Scientist: The target is a CoA-binding domain-containing protein from Desulfovibrionales, possibly just one domain of it: MIFDESMREALVEAKVIAIIGAKDKAGQPVNMVGTYLIDQGYTVIPVHPIRQNVWGLTTYKSIADIPVHVDIVNVFRASQYCSAHADEVLALKHKPKMFWMQSGIRSQEAGEKLAANGIAVVENKCIMVEHSRLGLENK

The starting nanobody is: DVQLVESGGGVVQPGGSLRLSCVASGYTFRINVMGWYRQAPGKEREKVAHIQRTGFATYADSAKGRFTISRDESKNTVYLQMNSLRPEDTAAYYCRAYLGSISRNYWGQGTLVTVSS

Here is the predicted structure of the unmutated complex.
Amino acid sequence: MIFDESMREALVEAKVIAIIGAKDKAGQPVNMVGTYLIDQGYTVIPVHPIRQNVWGLTTYKSIADIPVHVDIVNVFRASQYCSAHADEVLALKHKPKMFWMQSGIRSQEAGEKLAANGIAVVENKCIMVEHSRLGLENK
Amino acid sequence: DVQLVESGGGVVQPGGSLRLSCVASGYTFRINVMGWYRQAPGKEREKVAHIQRTGFATYADSAKGRFTISRDESKNTVYLQMNSLRPEDTAAYYCRAYLGSISRNYWGQGTLVTVSS
């Protein structure tokens, strides 16, 4: 469980957000969230094993390929894949401060190993909804 | 709609420099990503560089260390500073804008860069 103030602090301090499972087709939730975050002043880095040029951006096959430090890893993958993505995060030289599983996505296994390594975990929440709810939206 | 107008192309000798500009007009406040692409005769269009609203830039391998993309939000303009130009950089250079709200790409008509002695 994460408190609102911890979530707010992470969102205010974050500069770079990687989105695992990124897609840019209109009407898809991940597209809405990704473009919202870009509009709100985050540097967004799309990650997908197959897709390229998501949002017109270089799209990486794995978070390990991203050439800059990532503050938040935001996951749009089915719950069963989250433990493997947690392992990818733990293998990074410079670990993110937060691992965020989107609405309907939960993994106890991912959460436990990330928390054991000092990484904050959010599950079953939409980062766009929480960012707006916490009063952080730019106008 | 978004309209993109490129300028700054021309003929330059190898080792020379050029600065391309692309001015966006219309619904520019909705542009998430801007970038430059190029197409040499007989080749497919390829990415050169792109830049997010935050100023975060990414380059193709062929452009790294020689080209710099930058963005001036107050003028709705993106630039490509091209240094140490080579004959293989000869191409039509196109500006691109991506609008995520409608998942739409917009392209300029291009500006020609010729690098020859």

How does it sit?

Colleague: All structures and binding effects here are computed estimates, untested by experiment. Numbering runs sequentially along each chain, with no antibody scheme. The binder's CDR2 lies across target residues G41 to V44, L57, T58 and V68. CDR1 meets target I38, D39 and L57, while CDR3 reaches A26, N31 and W55. Framework K47 hydrogen-bonds to target N53.

Scientist: Binder S103, in CDR3, rests against target A26 and hydrogen-bonds to N31. What does S103→K do?

Colleague: Predicted binding is sharply reduced, and no reliable pose emerges. A long, charged lysine may be hard to accommodate here.

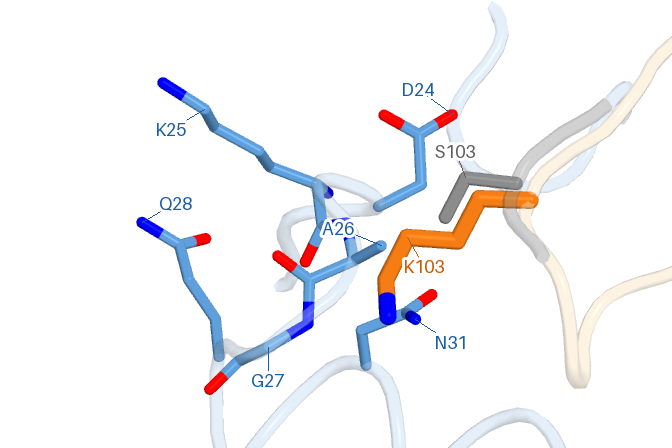
S103→K laid onto the earlier pose near target A26 and N31, with the old side chain gray, the new one orange and target residues blue. In every panel, a dashed line is a polar contact in that particular model; the description keeps to bonds found in a majority of the models.

Scientist: In CDR2, Q52 lies against target T43 and L57 and hydrogen-bonds to the V44 backbone. What about Q52→T?

Colleague: It underperforms badly in silico, with no dependable placement. Threonine is probably too short to reach that backbone.

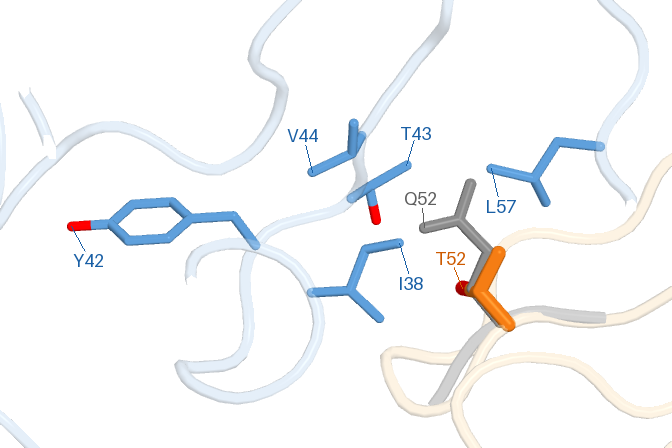
Q52→T laid onto the earlier pose, with target T43, V44 and L57.

Scientist: And R53→I + Y98→F? Binder R53 forms a salt bridge with target D39, and Y98 leans on target W55.

Colleague: Predicted affinity rises, so this becomes the running best. I53 has no stable contact, while F98 settles against target T35 and I38. New hydrogen bonds join binder R30 to the D39 backbone, binder R96 to the W55 backbone, and binder T58 to target T58. The salt bridge seems dispensable, but this step cannot separate the two mutations.

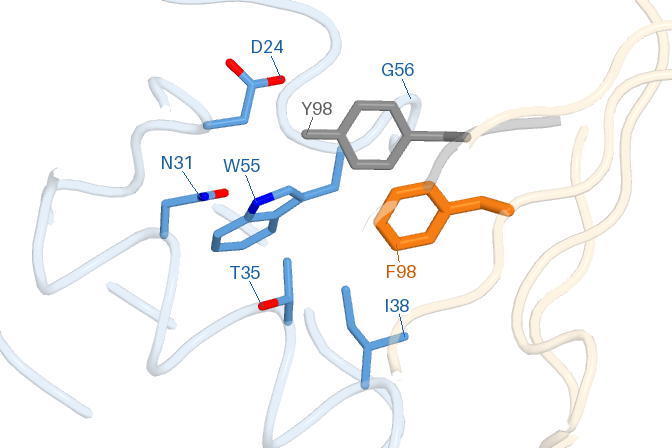
Y98→F with target T35, I38 and W55.

Scientist: Binder S103 now just grazes target T35. How does S103→T fare?

Colleague: The modelled interface deteriorates severely, leaving no trustworthy pose. So faint a contact doesn't explain that; perhaps branching next to the backbone disturbs the loop.

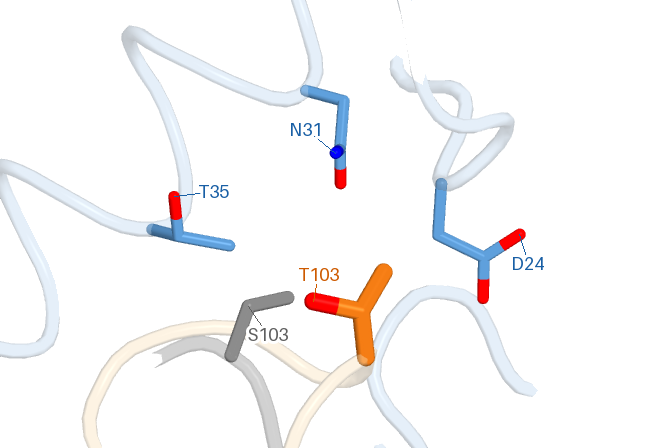
S103→T laid onto the earlier pose, near target N31 and T35.

Scientist: F56, in CDR2, covers target T43, I45 and V68. What happens with F56→I?

Colleague: Predicted affinity falls steeply, and the binder's position becomes uncertain. Isoleucine is hydrophobic too, but probably lacks the breadth to span this patch.

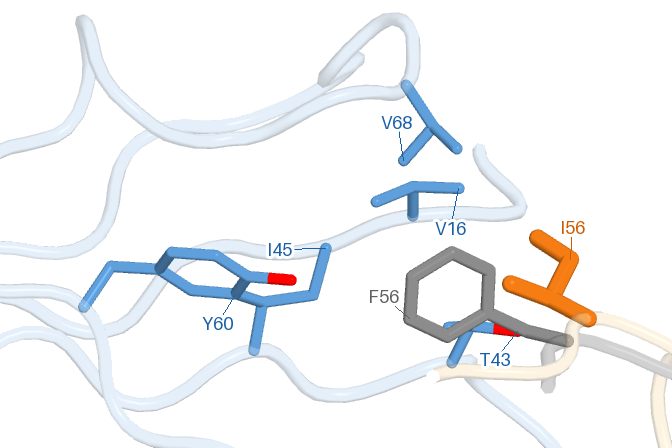
F56→I with target T43, I45 and V68.

Scientist: Take T54→L + L99→F. Binder T54 touches and hydrogen-bonds to target T43, while L99, in CDR3, has no lasting contact.

Colleague: The pair is inferior by the score. L54 trades T43 for target K15, and F99 finds no steady partner. Binder I53 picks up target G41 and F56 picks up P67, but binder R30 loses a salt bridge to D39. Removing the threonine hydroxyl is a plausible cause, though neither mutation is isolated.

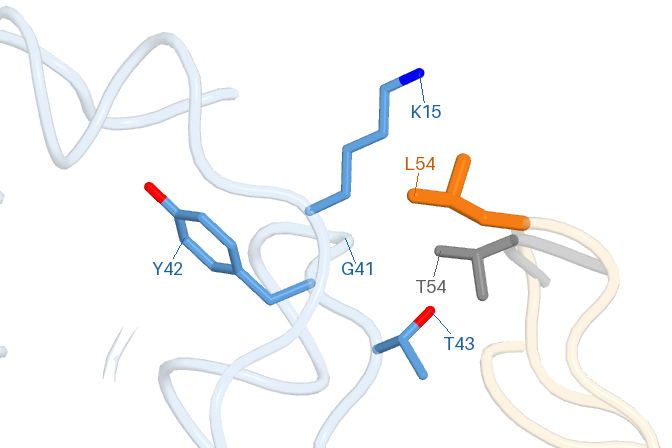
T54→L with target K15, G41 and T43.

Scientist: F29, in CDR1, has no consistent contact with the target. What comes of F29→Y?

Colleague: Predicted binding is improved, and Y29 joins the running best. It has no consistent contact either, so the interface offers no direct explanation. An effect on loop shape is possible.

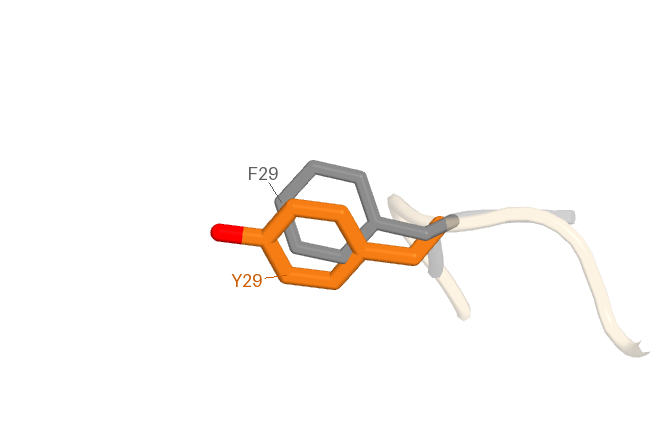
F29→Y, with no target residue close enough to draw.

Scientist: Binder F98 now sits against target I38 and W55. What if F98→Y restores the original residue?

Colleague: That is far inferior by the score. Tyrosine touches the same residues, so its hydroxyl may be costly to bury beside these nonpolar side chains. This suggests phenylalanine contributed to the earlier paired gain.

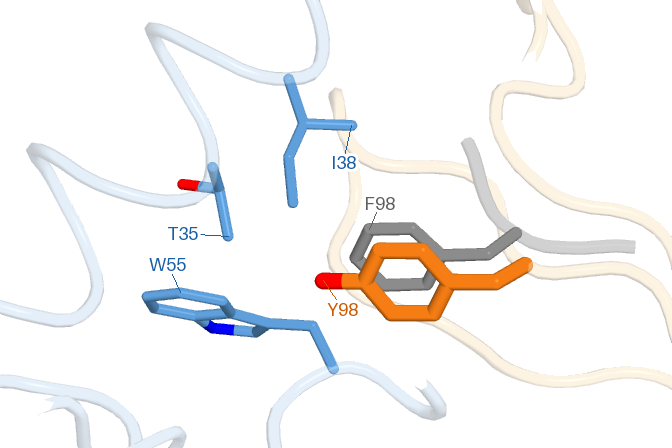
F98→Y with target T35, I38 and W55.

Scientist: G100, in CDR3, only brushes target T35, I38 and D39. And G100→A?

Colleague: The modelled interface improves, and alanine is carried forward. It nestles against those helix residues, although binder F98 loses contact with I38. The methyl group probably fills a small gap, and may also stiffen the loop.

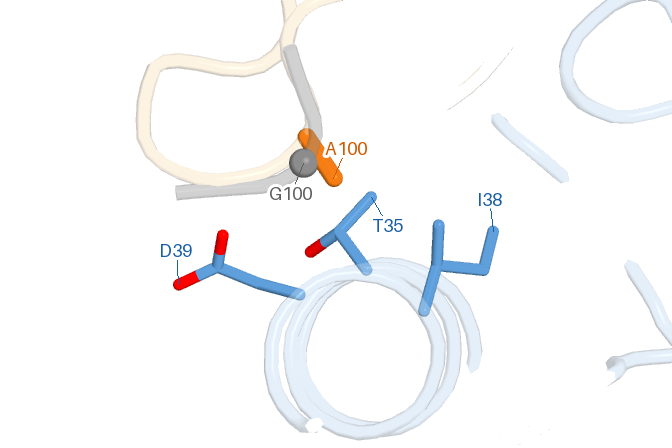
G100→A with target T35, I38 and D39.

Scientist: Back at binder F56, over target T43, I45 and V68, what does F56→W give?

Colleague: Predicted binding is essentially unchanged, so phenylalanine stays. Tryptophan covers the same residues, suggesting that either aromatic face is broad enough.

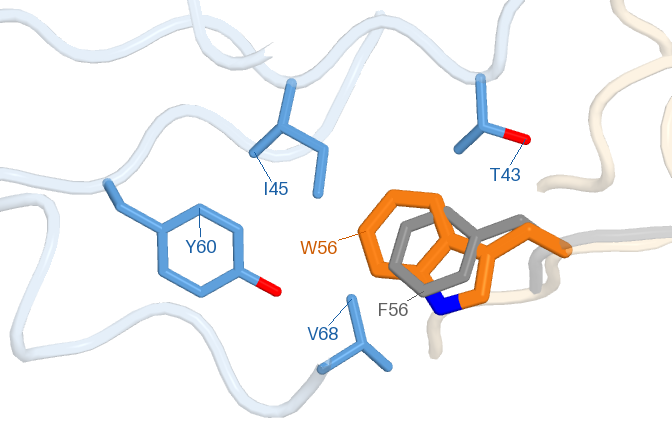
F56→W with target T43, I45 and V68.

Scientist: Consider H50→F + S103→Q. H50, in CDR2, contacts target L57 and hydrogen-bonds to target T58 through both its side chain and backbone. Binder S103 skims target N31 and T35.

Colleague: The combination underperforms in silico. F50 keeps L57 but loses the hydrogen bonds, while Q103 bonds to N31 and T35 and presses against T35. Either larger side chain might strain the fit, and we cannot tell which is responsible.

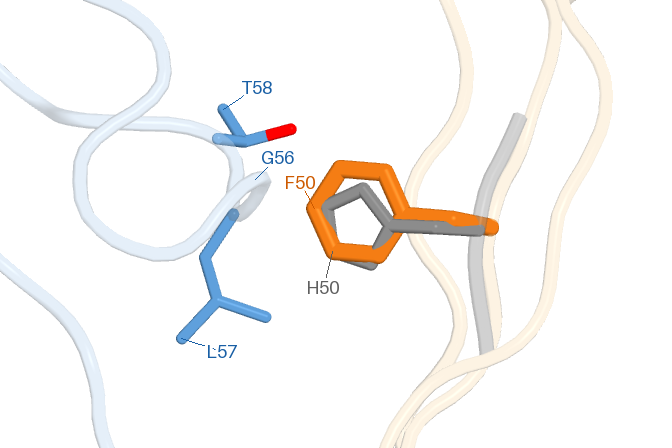
H50→F with target G56, L57 and T58.

Scientist: What about F56→V, at the binder position facing target T43, I45 and V68?

Colleague: Predicted binding is greatly reduced. Valine reaches only T43. Hydrogen bonds disappear between binder N32 and the I38 backbone, binder Q52 and the V44 backbone, and binder K47 and target T58, though K47 gains the target G56 backbone. The broad ring apparently helps seat the surrounding interface.

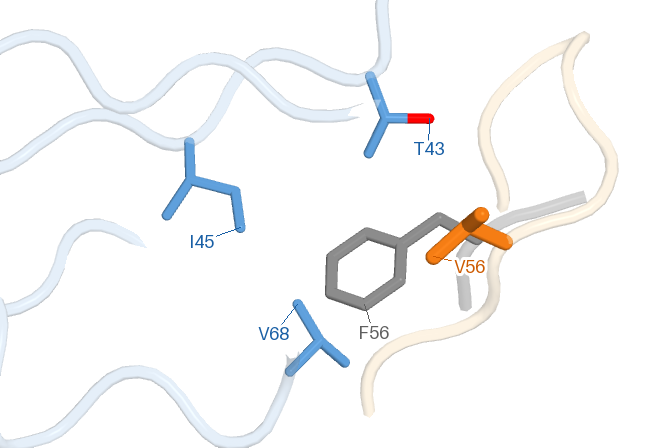
F56→V with target T43, I45 and V68.

Scientist: And H50→V alone, replacing the histidine that touches target L57 and bonds to target T58?

Colleague: It outperforms the running best in silico and takes its place. V50 makes only glancing contact with target G56 and L57, while binder N32 gains a hydrogen bond to D39. The histidine's bonds evidently aren't needed, and a smaller residue may let its neighbours settle better.

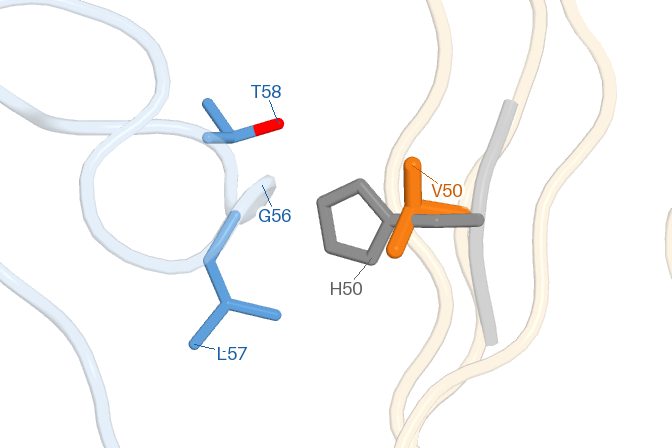
H50→V with target G56, L57 and T58.

Scientist: Binder Q52 still meets target T43, L57 and the V44 backbone. How does Q52→F do?

Colleague: Predicted affinity drops heavily. The binder adopts a different pose, with F52 against target T35 and I38. The ring cannot hydrogen-bond and may fit the original site poorly.

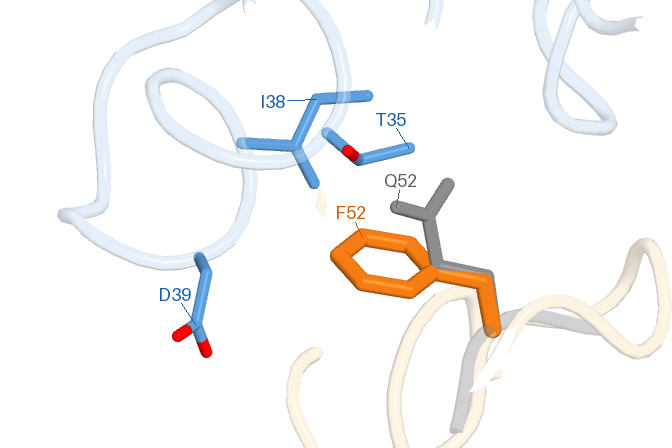
Q52→F with the old binder laid onto the new pose, near target T35, I38 and D39.

Scientist: And Q52→Y, replacing the same glutamine beside target T43, V44 and L57?

Colleague: The modelled interface deteriorates greatly. Yet tyrosine keeps those contacts, including the backbone bond. Binder Y37 gains a bond to the target G56 backbone, while N32 loses its bond to D39. That hardly explains so large a drop, but the site seems to need glutamine's slender shape as well as its hydrogen bonding.

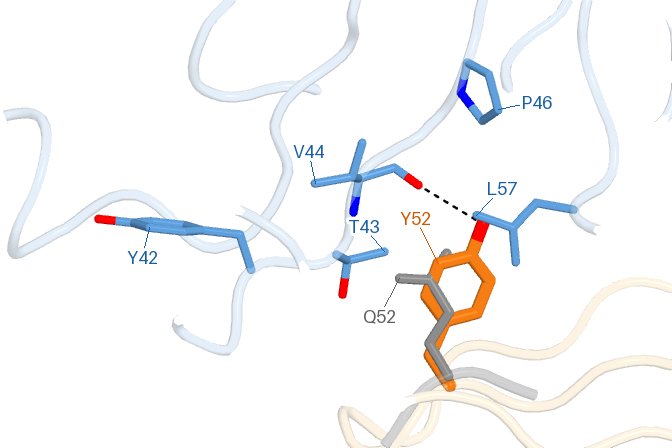
Q52→Y with target T43, V44 and L57.

Scientist: N32, in CDR1, touches target I38 and hydrogen-bonds to its backbone and to D39. What does N32→H change?

Colleague: Predicted binding is reduced. Histidine contacts both residues and keeps the D39 bond, but loses the one to the I38 backbone. Binder R96 also comes off target G56. The compact amide probably suits this part of the helix better.

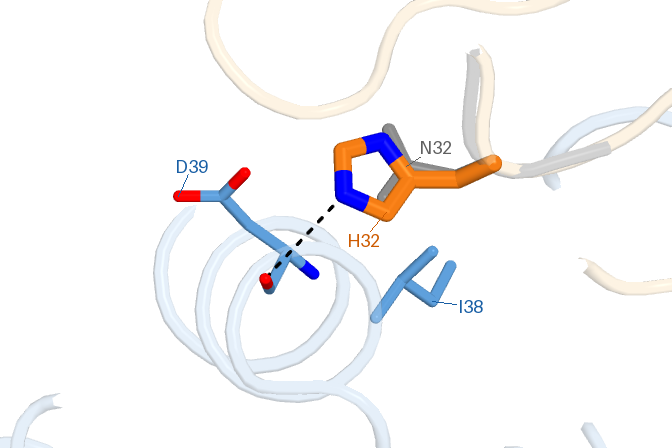
N32→H with target I38 and D39.

Scientist: R96, in CDR3, rests on target G56. What about R96→L?

Colleague: It underperforms by a wide margin in silico. The pose shifts, putting L96 against target M32. Arginine's reach or charge may help orient the binder.

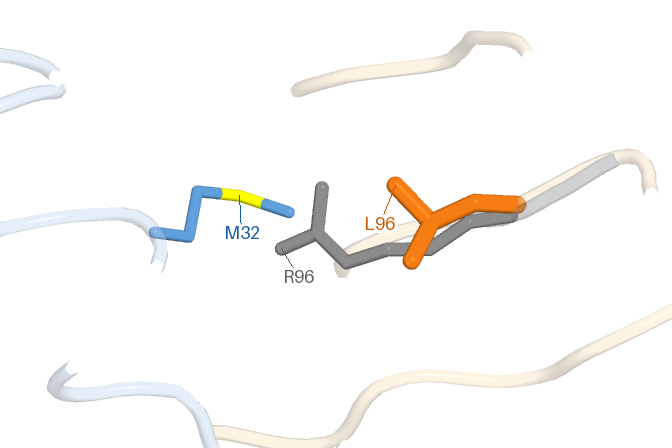
R96→L with the old binder laid onto the new pose, near target M32.

Scientist: Which design is best overall?

Colleague: The one carrying F29→Y + H50→V + R53→I + Y98→F + G100→A. It is far superior to the start by the score, with a confidently predicted interface. Its sequence is: DVQLVESGGGVVQPGGSLRLSCVASGYTYRINVMGWYRQAPGKEREKVAVIQITGFATYADSAKGRFTISRDESKNTVYLQMNSLRPEDTAAYYCRAFLASISRNYWGQGTLVTVSS

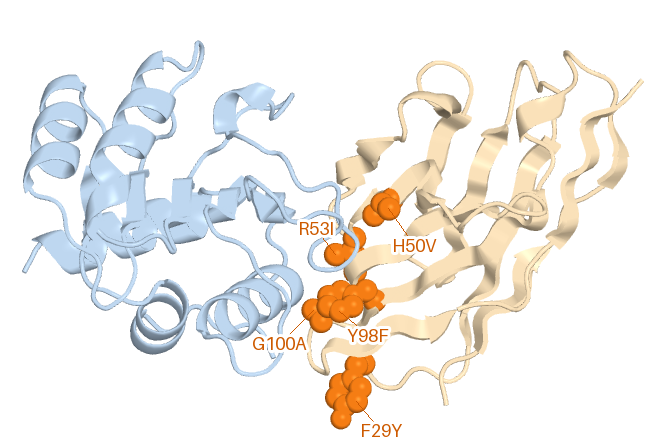
The final complex, with the target pale blue, the binder pale orange and side chains that differ from the start as orange spheres.

Scientist: So what does this target want from a binder?

Colleague: The predictions favor a broad aromatic at binder position 56, phenylalanine or tryptophan, over target T43, I45 and V68. Beside it, they favor Q52 bonding to the V44 backbone, and probably T54 bonding to T43. Along the target helix, N32 supplies hydrogen bonds to I38 and D39, and A100 adds compact packing. Near target W55 and G56, the preferences are F98 and R96.

Binder R30, V33, K47 and T58 add contacts with target D39, L57, N53 and T58, though none was varied. V50, Y29 and the retained S103 are favored despite little or no direct contact.

The predictions argue against branched aliphatic residues at 56, threonine or the tested aromatics at 52, histidine at 32, leucine at 96, tyrosine at 98, and lysine or threonine at 103. Fit appears to matter more than accumulating polar contacts, since the modelled interface improves even as a salt bridge and the histidine's hydrogen bonds are given up.